# Mutating a nanobody against a Flavobacteriaceae DUF4286 family protein

Target sequence: MYIFNTTFNIELKLVDQCVKEIEFNLISDLLDTGLIEKAILTEVLSQDQSGKTFSLQLFYSTKAHLTQFQKFHNQTIEQWVRAYSGKVLFFQTPMRVIGEKA

Starting nanobody, numbered sequentially along the chain: QVKLQESGGGLVQPGESLTLSCAVSVRISSLIAVGWYRQAPGKQREMVASIRSNGNIYYLDSVKGRFTVSRDNTKNTVKLQMNSLKPEDTAIYYCNARRLEGGVTYEYWGQGTQVTVSS

Here is the predicted structure of the unmutated complex.
């Protein structure tokens, strides 16, 4: 199991609309690639007063699916961020699940 | 590559209705989402209503029950029926479409149509 995490920092005035856009459009667009097992959107609990930080974790069953997404589909996320002209900042972290307990 | 042209905006009194229409230059069945955004002076653009290709529909909370979005695949048009209009609905309304191209989603915007609800 592999995770591609995107961390967003969003200006406070845009948070409500950006979260609705992520939930209704962006996540659906990404799932439509057929490469992603699930998506989890979380708010990072922080003291930042100028913006809010969110984590979008995309789960992939194989490294090949993660690699294909990074190579051919990640521009969907990049273009979404670019539409906000610097008011949404982001960075991305590919990860491998090495342990899980229930 | 996708051209969108809005029509149907205008000046109305509170409580009146308007229908916005958006002509789409491609088959609507080739789009993964179509919808309407609005921007009032000094405010950020906001999603008003959107339909995804799977039939899922979004409405902004303040317009639920008053606005209805629809698409006509035969006429290649997207419509927004706006009933019980209020001064707070005054904005430029933009048609929006999303298309998957080579595995990447691209957004397309119309030029906008003004809706003014007198106070």
């Amino acid at each position: 199991m592999y995770i591609f995490n995107t961390t967003f920092n969003i200006e406070l005035k845009l948070v409500d609309q950006c979260v609705k856009e992520i939930e209704f459009n962006l996540i659906s667009d990404l799932l439509d690639t057929g490469l992603i097992e699930k998506a989890i959107l979380t708010e990072v609990l922080s003291q930042d007063q100028s913006g809010k930080t969110f984590s979008l974790q995309l789960f992939y069953s194989t490294k090949a699916h993660l690699t294909q997404f990074q190579k051919f589909h990640n521009q969907t996320i990049e273009q979404w961020v670019r539409a906000y002209s610097g008011k949404v900042l982001f960075f991305q972290t590919p990860m491998r699940v090495i342990g899980e307990k229930a | 590559q996708v051209k969108l042209q809005e029509s149907g905006g205008g000046l109305v009194q509170p409580g009146e209705s308007l229908t916005l229409s958006c002509a789409v230059s491609v088959r609507i069945s080739s789009l993964i989402a179509v919808g309407w955004y609005r921007q009032a002076p000094g405010k950020q653009r906001e999603m008003v209503a959107s339909i995804r290709s799977n039939g899922n529909i979004y409405y902004l909370d303040s317009v639920k029950g008053r606005f209805t979005v629809s698409r006509d695949n035969t006429k290649n048009t997207v419509k927004l029926q706006m009933n019980s209009l209020k001064p707070e609905d005054t904005a430029i309304y933009y048609c929006n479409a999303r298309r998957l191209e080579g595995g990447v989603t691209y957004e397309y915007w119309g030029q906008g149509t003004q809706v003014t609800v007198s106070s």

All structures, and all judgments of whether binding rose, fell or held, were computed rather than measured.

## I32L

Given I32L, the binder was predicted to bind the target better than the starting design. This CDR1 residue packed against target D29 both before and after, so the contacts did not explain the gain. Leucine branches farther from the backbone and may have fitted more comfortably. The mutant became the best design so far, the parent and benchmark for further mutations.

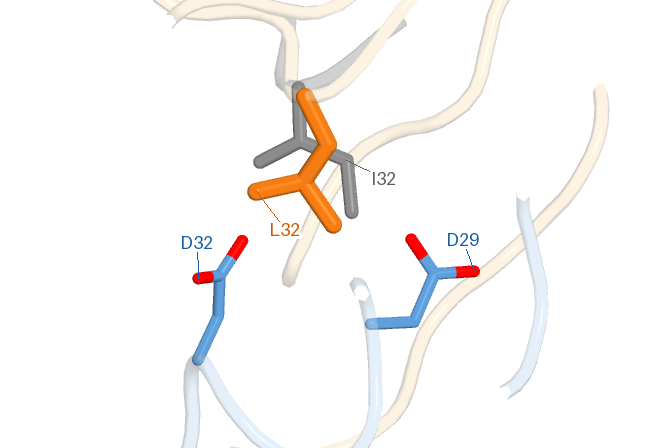
I32L beside target D29 and D32, with the old side chain gray, the new one orange and target residues blue. Only one of the repeated predictions is pictured each time, with dashes for its possible hydrogen bonds; the text follows the consensus of the predictions, so the two can differ.

## A33Y, R52Y, I57W and V104H

The predicted outcome of A33Y, R52Y, I57W and V104H for target engagement was a large loss. No reliable pose emerged. In the parent, R52 of CDR2 had formed salt bridges with target D29 and D32 and a hydrogen bond to N25. Uncharged tyrosine could not replace those bridges, although the other mutations may also have contributed.

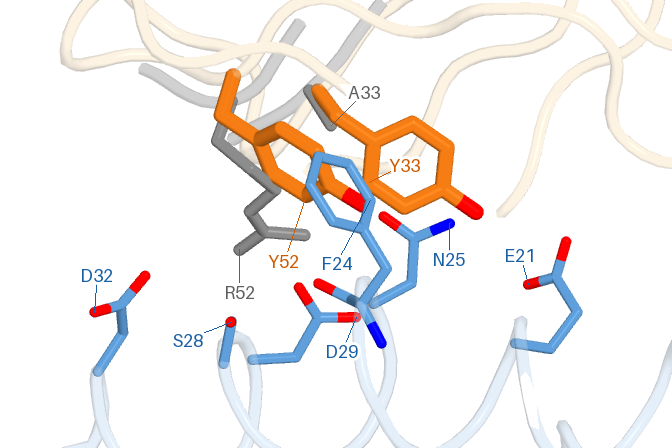
R52Y and A33Y, overlaid on the earlier design's pose, near target F24, N25, D29 and D32.

## G103N

The short version for G103N: likely worse binding. In CDR3, asparagine kept glycine's backbone hydrogen bond to target H73 and added packing on F72 and H73, while binder N56 lost contact with target F24. A small polar amide may have gained too little beside these rings to offset that loss.

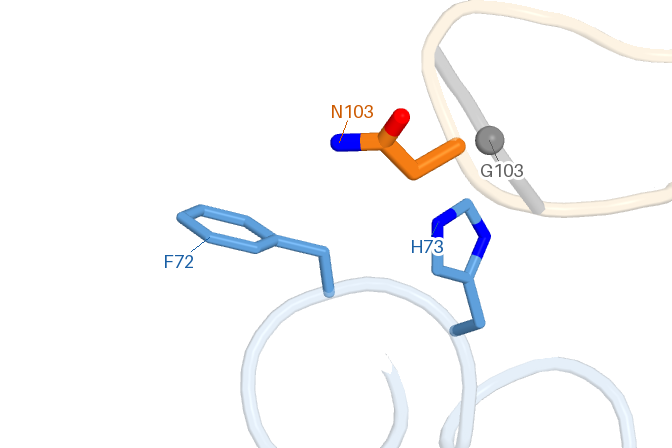
G103N with target F72 and H73.

## Y58L, G103T, V104Y and Y106L

Predicted binding after Y58L, G103T, V104Y and Y106L was much weaker. Binder positions 58 and 103 kept their partners, but Y104 gave up valine's packing on target Q75, and L106 only grazed Q79. Framework Y37 also lost its hydrogen bonds to target E21 and N25. CDR3 seemed to have loosened, though no single mutation could be blamed.

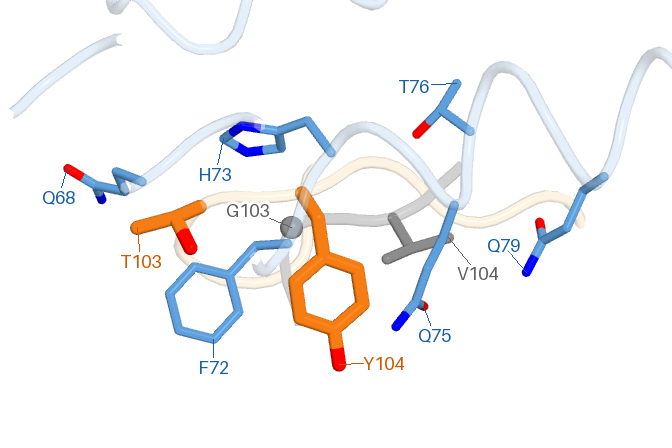
V104Y and G103T near target F72, H73, Q75 and Q79.

## T105F

The computed outcome of T105F was a large loss of binding, with no dependable pose. T105 of CDR3 had nestled against target D29 and T76, its backbone hydrogen-bonded to T76. A bulky, nonpolar ring probably did not fit this polar spot.

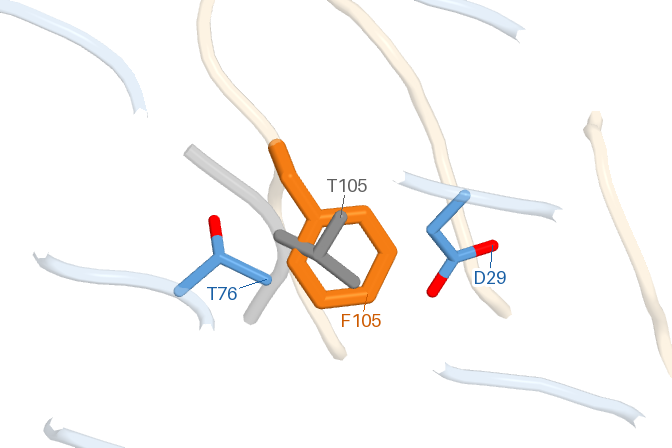
T105F with target D29 and T76.

## G103Y

With G103Y, the binder was expected to bind the target better. The backbone bond to target H73 disappeared, but tyrosine packed on target L35, in a loop, and the helical F69 and F72. Covering this hydrophobic patch, which asparagine had only partly reached, plausibly drove the gain. Elsewhere, binder D61 gained a salt bridge with target K20, and Y37 let go of E21 and N25. This became the best design so far.

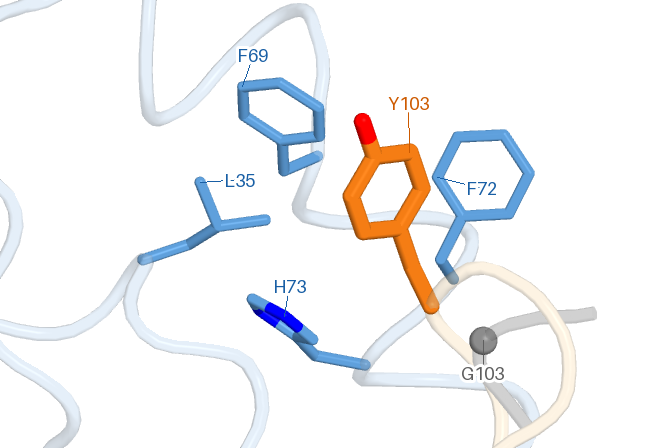
G103Y with target L35, F69, F72 and H73.

## S53K

For engagement of the target, the predicted outcome of S53K was essentially no change. Neither residue at this CDR2 position touched the target consistently, so the new charge had no partner. Binder Y103 lost contact with target F69 at no evident cost. S53 was retained.

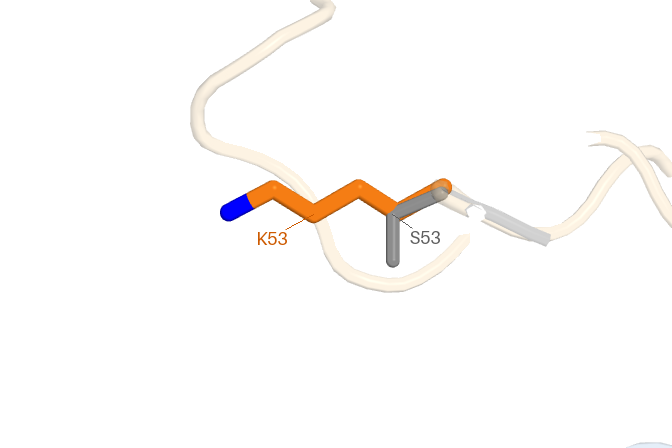
S53K, with no target residue near enough to draw.

## L32K, V104T, Y106W and E107Q

The short version for L32K, V104T, Y106W and E107Q: likely better binding. K32 packed on target D32 but no longer on D29. T104, shaped like valine but bearing a hydroxyl, kept the packing on target Q75 and added hydrogen bonds to Q75 and the F72 backbone. W106 lay across Q75 and Q79, whereas tyrosine had only brushed Q79. Q107 packed on Q79 and bonded to it through its own backbone, where glutamate had made no lasting contact.

Binder S50 and T105 also gained hydrogen bonds, to target N25 and the D29 backbone respectively. The shift toward positive charge may have suited this acidic surface, but individual contributions could not be separated. All four mutations entered the best design so far.

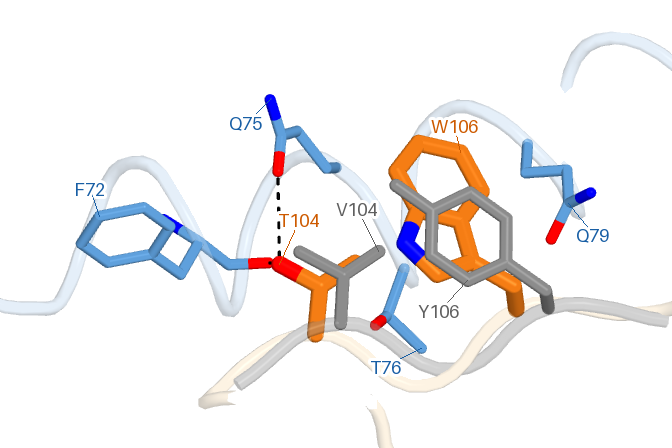
V104T and Y106W with target F72, Q75, T76 and Q79.

## A33L, S50T, R98F and T104L

Modelled binding after A33L, S50T, R98F and T104L was far weaker, and no trustworthy pose was found. In CDR3, F98 could not reproduce arginine's salt bridge with target D29, nor L104 the threonine hydroxyl's bonding. Binder positions 33 and 50 both grew beside target N25. Any of these could have mattered.

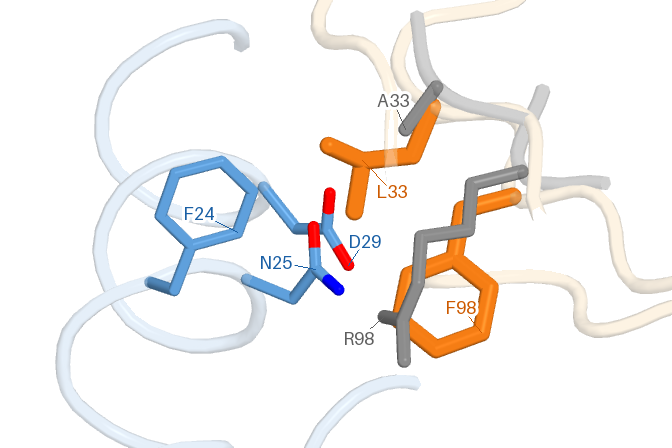
R98F and A33L, superposed on the earlier design's pose, with target F24, N25 and D29.

## I57Q, Y58L, L100Q and Y103H

The predicted outcome of I57Q, Y58L, L100Q and Y103H was a steep loss of binding. The CDR2 mutations left their contacts unchanged. In CDR3, Q100 lost leucine's packing on target T33, and H103 left L35 and F69 for H73 while still touching F72. Reduced hydrophobic contact was a plausible cause, though these mutations were not separated.

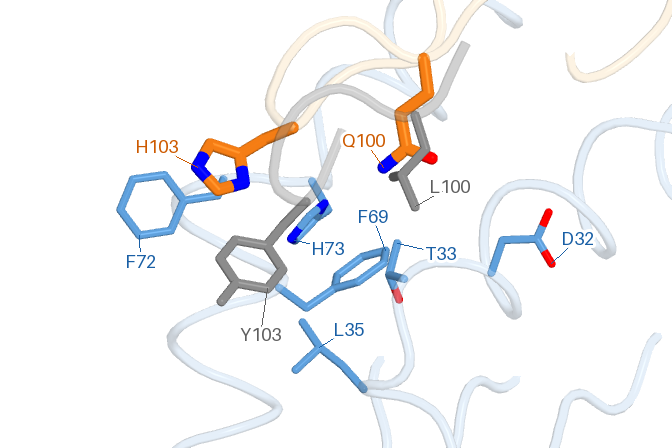
Y103H and L100Q near target T33, L35, F69, F72 and H73.

## L100D

Given L100D, the binder was predicted to bind the target far worse. Leucine had rested on target T33, while aspartate found no stable partner and brought negative charge near target D32. Binder S50 and D61 also lost their links to target N25 and K20. A new salt bridge from binder K32 to target D32 did not compensate, suggesting that nonpolar contact at position 100 mattered.

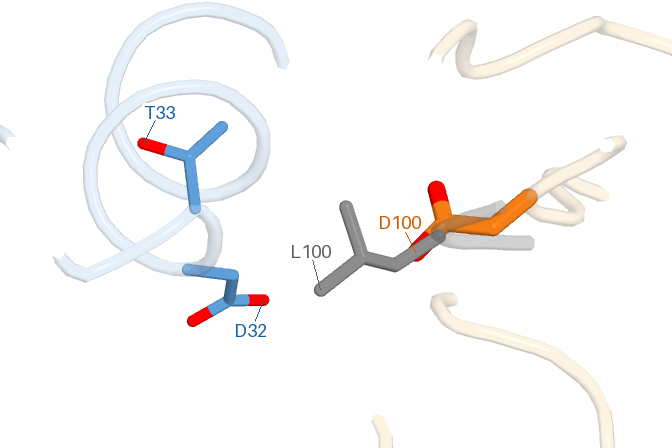
L100D with target D32 and T33.

## S50P, L100M, Y103R and T105I

The computed effect of S50P, L100M, Y103R and T105I on target engagement was a large loss. P50 could not hydrogen-bond to target N25, M100 shifted from T33 to D32, and R103 abandoned L35 and F69. I105 still touched target D29 but lost the bonds to D29 and T76, and binder Q107 left target Q79. The damage may have been shared.

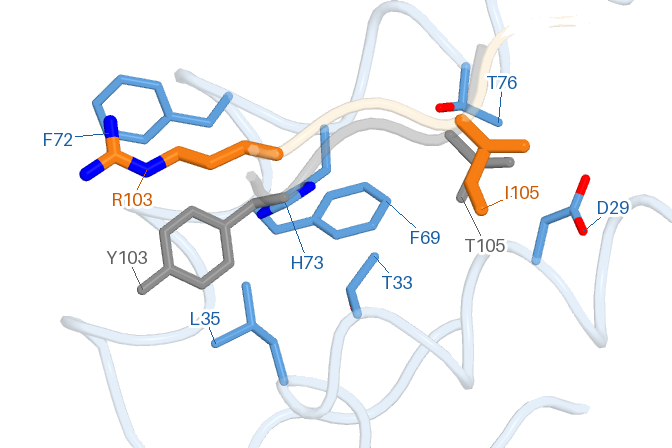
Y103R and T105I near target D29, L35, F69, F72 and T76.

## S50F

The short version for S50F: likely no change. This CDR2 residue traded its hydrogen bond to target N25 for packing on N25 and stayed against F24, while binder Y37 regained target E21. These changes apparently balanced, so the serine hydroxyl seemed dispensable. The mutation was not kept.

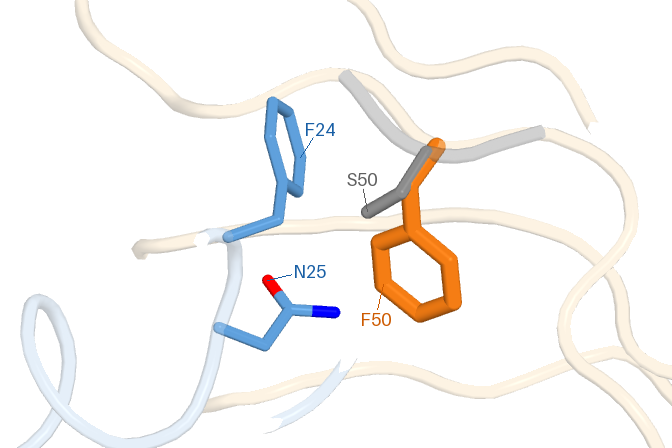
S50F with target F24 and N25.

## A33L

Binding after A33L was predicted to be much weaker. Alanine in CDR1 had only skimmed target N25, and leucine made little more contact. However, binder S50 lost both F24 and N25, and R52 lost its N25 hydrogen bond. The larger side chain probably displaced its neighbours, which could also help explain the earlier mutants with enlarged residues here.

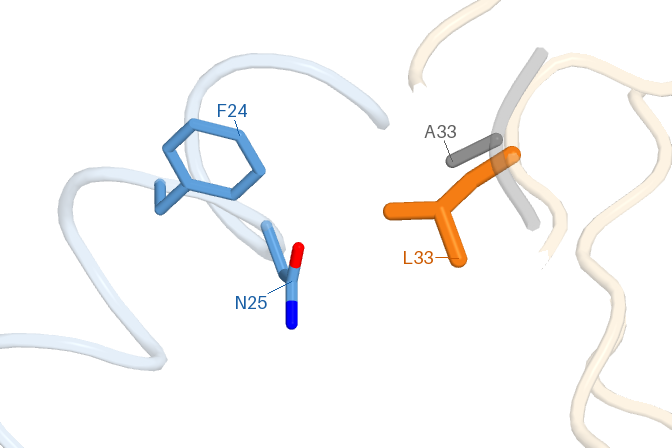
A33L with target F24 and N25.

## N56F, I57W, Y103F and T105Q

The modelled outcome of N56F, I57W, Y103F and T105Q was a major loss of binding. F56 lost asparagine's packing on target F24, which W57 hardly reached. F103 left the hydrophobic patch and made only a backbone bond to target H73. Q105 hydrogen-bonded to D29 and D32 but lost T76. Tyrosine's hydroxyl may have helped seat the ring at 103, but this mutant could not establish that.

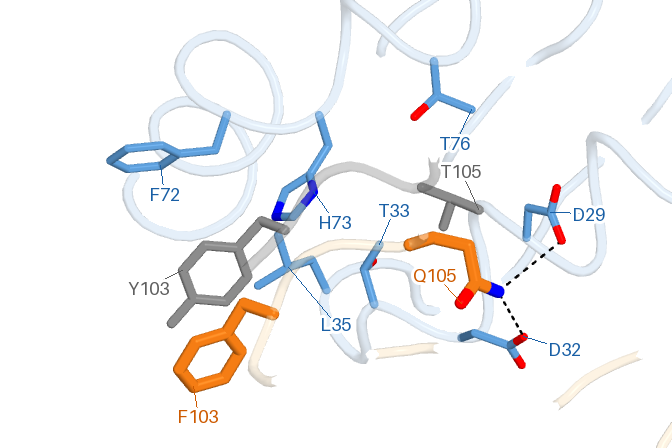
Y103F and T105Q near target D29, D32, L35, F72, H73 and T76.

## A33Y, I57H, Y58L and T105L

With A33Y, I57H, Y58L and T105L, the binder was expected to bind far worse. No credible pose remained to inspect. Enlarging binder positions 33 and 105 had each been costly alone, making them likelier culprits than the CDR2 mutations.

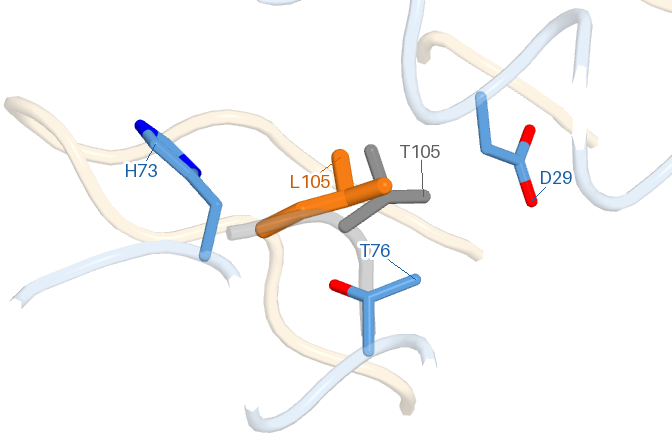
T105L with target D29, H73 and T76.

## The best design and what the target favored

The best design overall carried I32K, G103Y, V104T, Y106W and E107Q. It had a confidently modelled interface and was predicted to bind far better than the start.

Final sequence: QVKLQESGGGLVQPGESLTLSCAVSVRISSLKAVGWYRQAPGKQREMVASIRSNGNIYYLDSVKGRFTVSRDNTKNTVKLQMNSLKPEDTAIYYCNARRLEGYTTWQYWGQGTQVTVSS

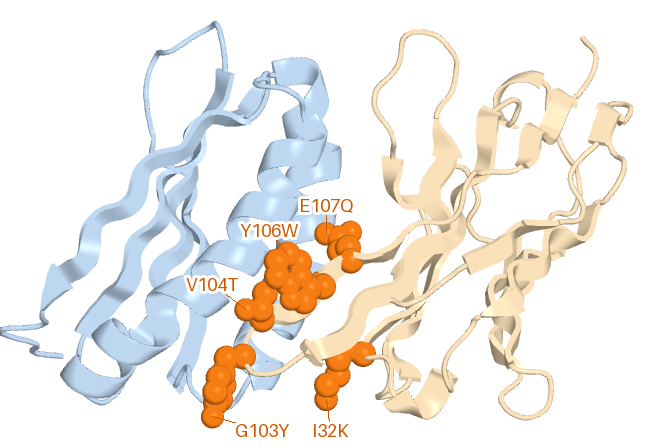
The final complex, with the target pale blue, the binder pale orange and side chains differing from the start as orange spheres.

The predictions favored a CDR3 with nonpolar leucine at 100 on target T33, tyrosine at 103 over L35, F69 and F72, and a compact threonine at 105 between D29 and T76. Binder T104, W106 and Q107 supplied hydrogen bonds and packing along target Q75 and Q79, though they were favored only as a group with K32.

In the model, binder R52 and R98 paired with the acidic patch at target D29 and D32, while S50, N56 and Y58 gathered around target F24. Both arginines looked worth keeping, although neither was mutated alone. Position 50 tolerated phenylalanine and 53 tolerated lysine. The predictions argued most clearly against enlarging A33, placing a bulky ring at 105 or an acid at 100, and, less strongly, against asparagine at 103.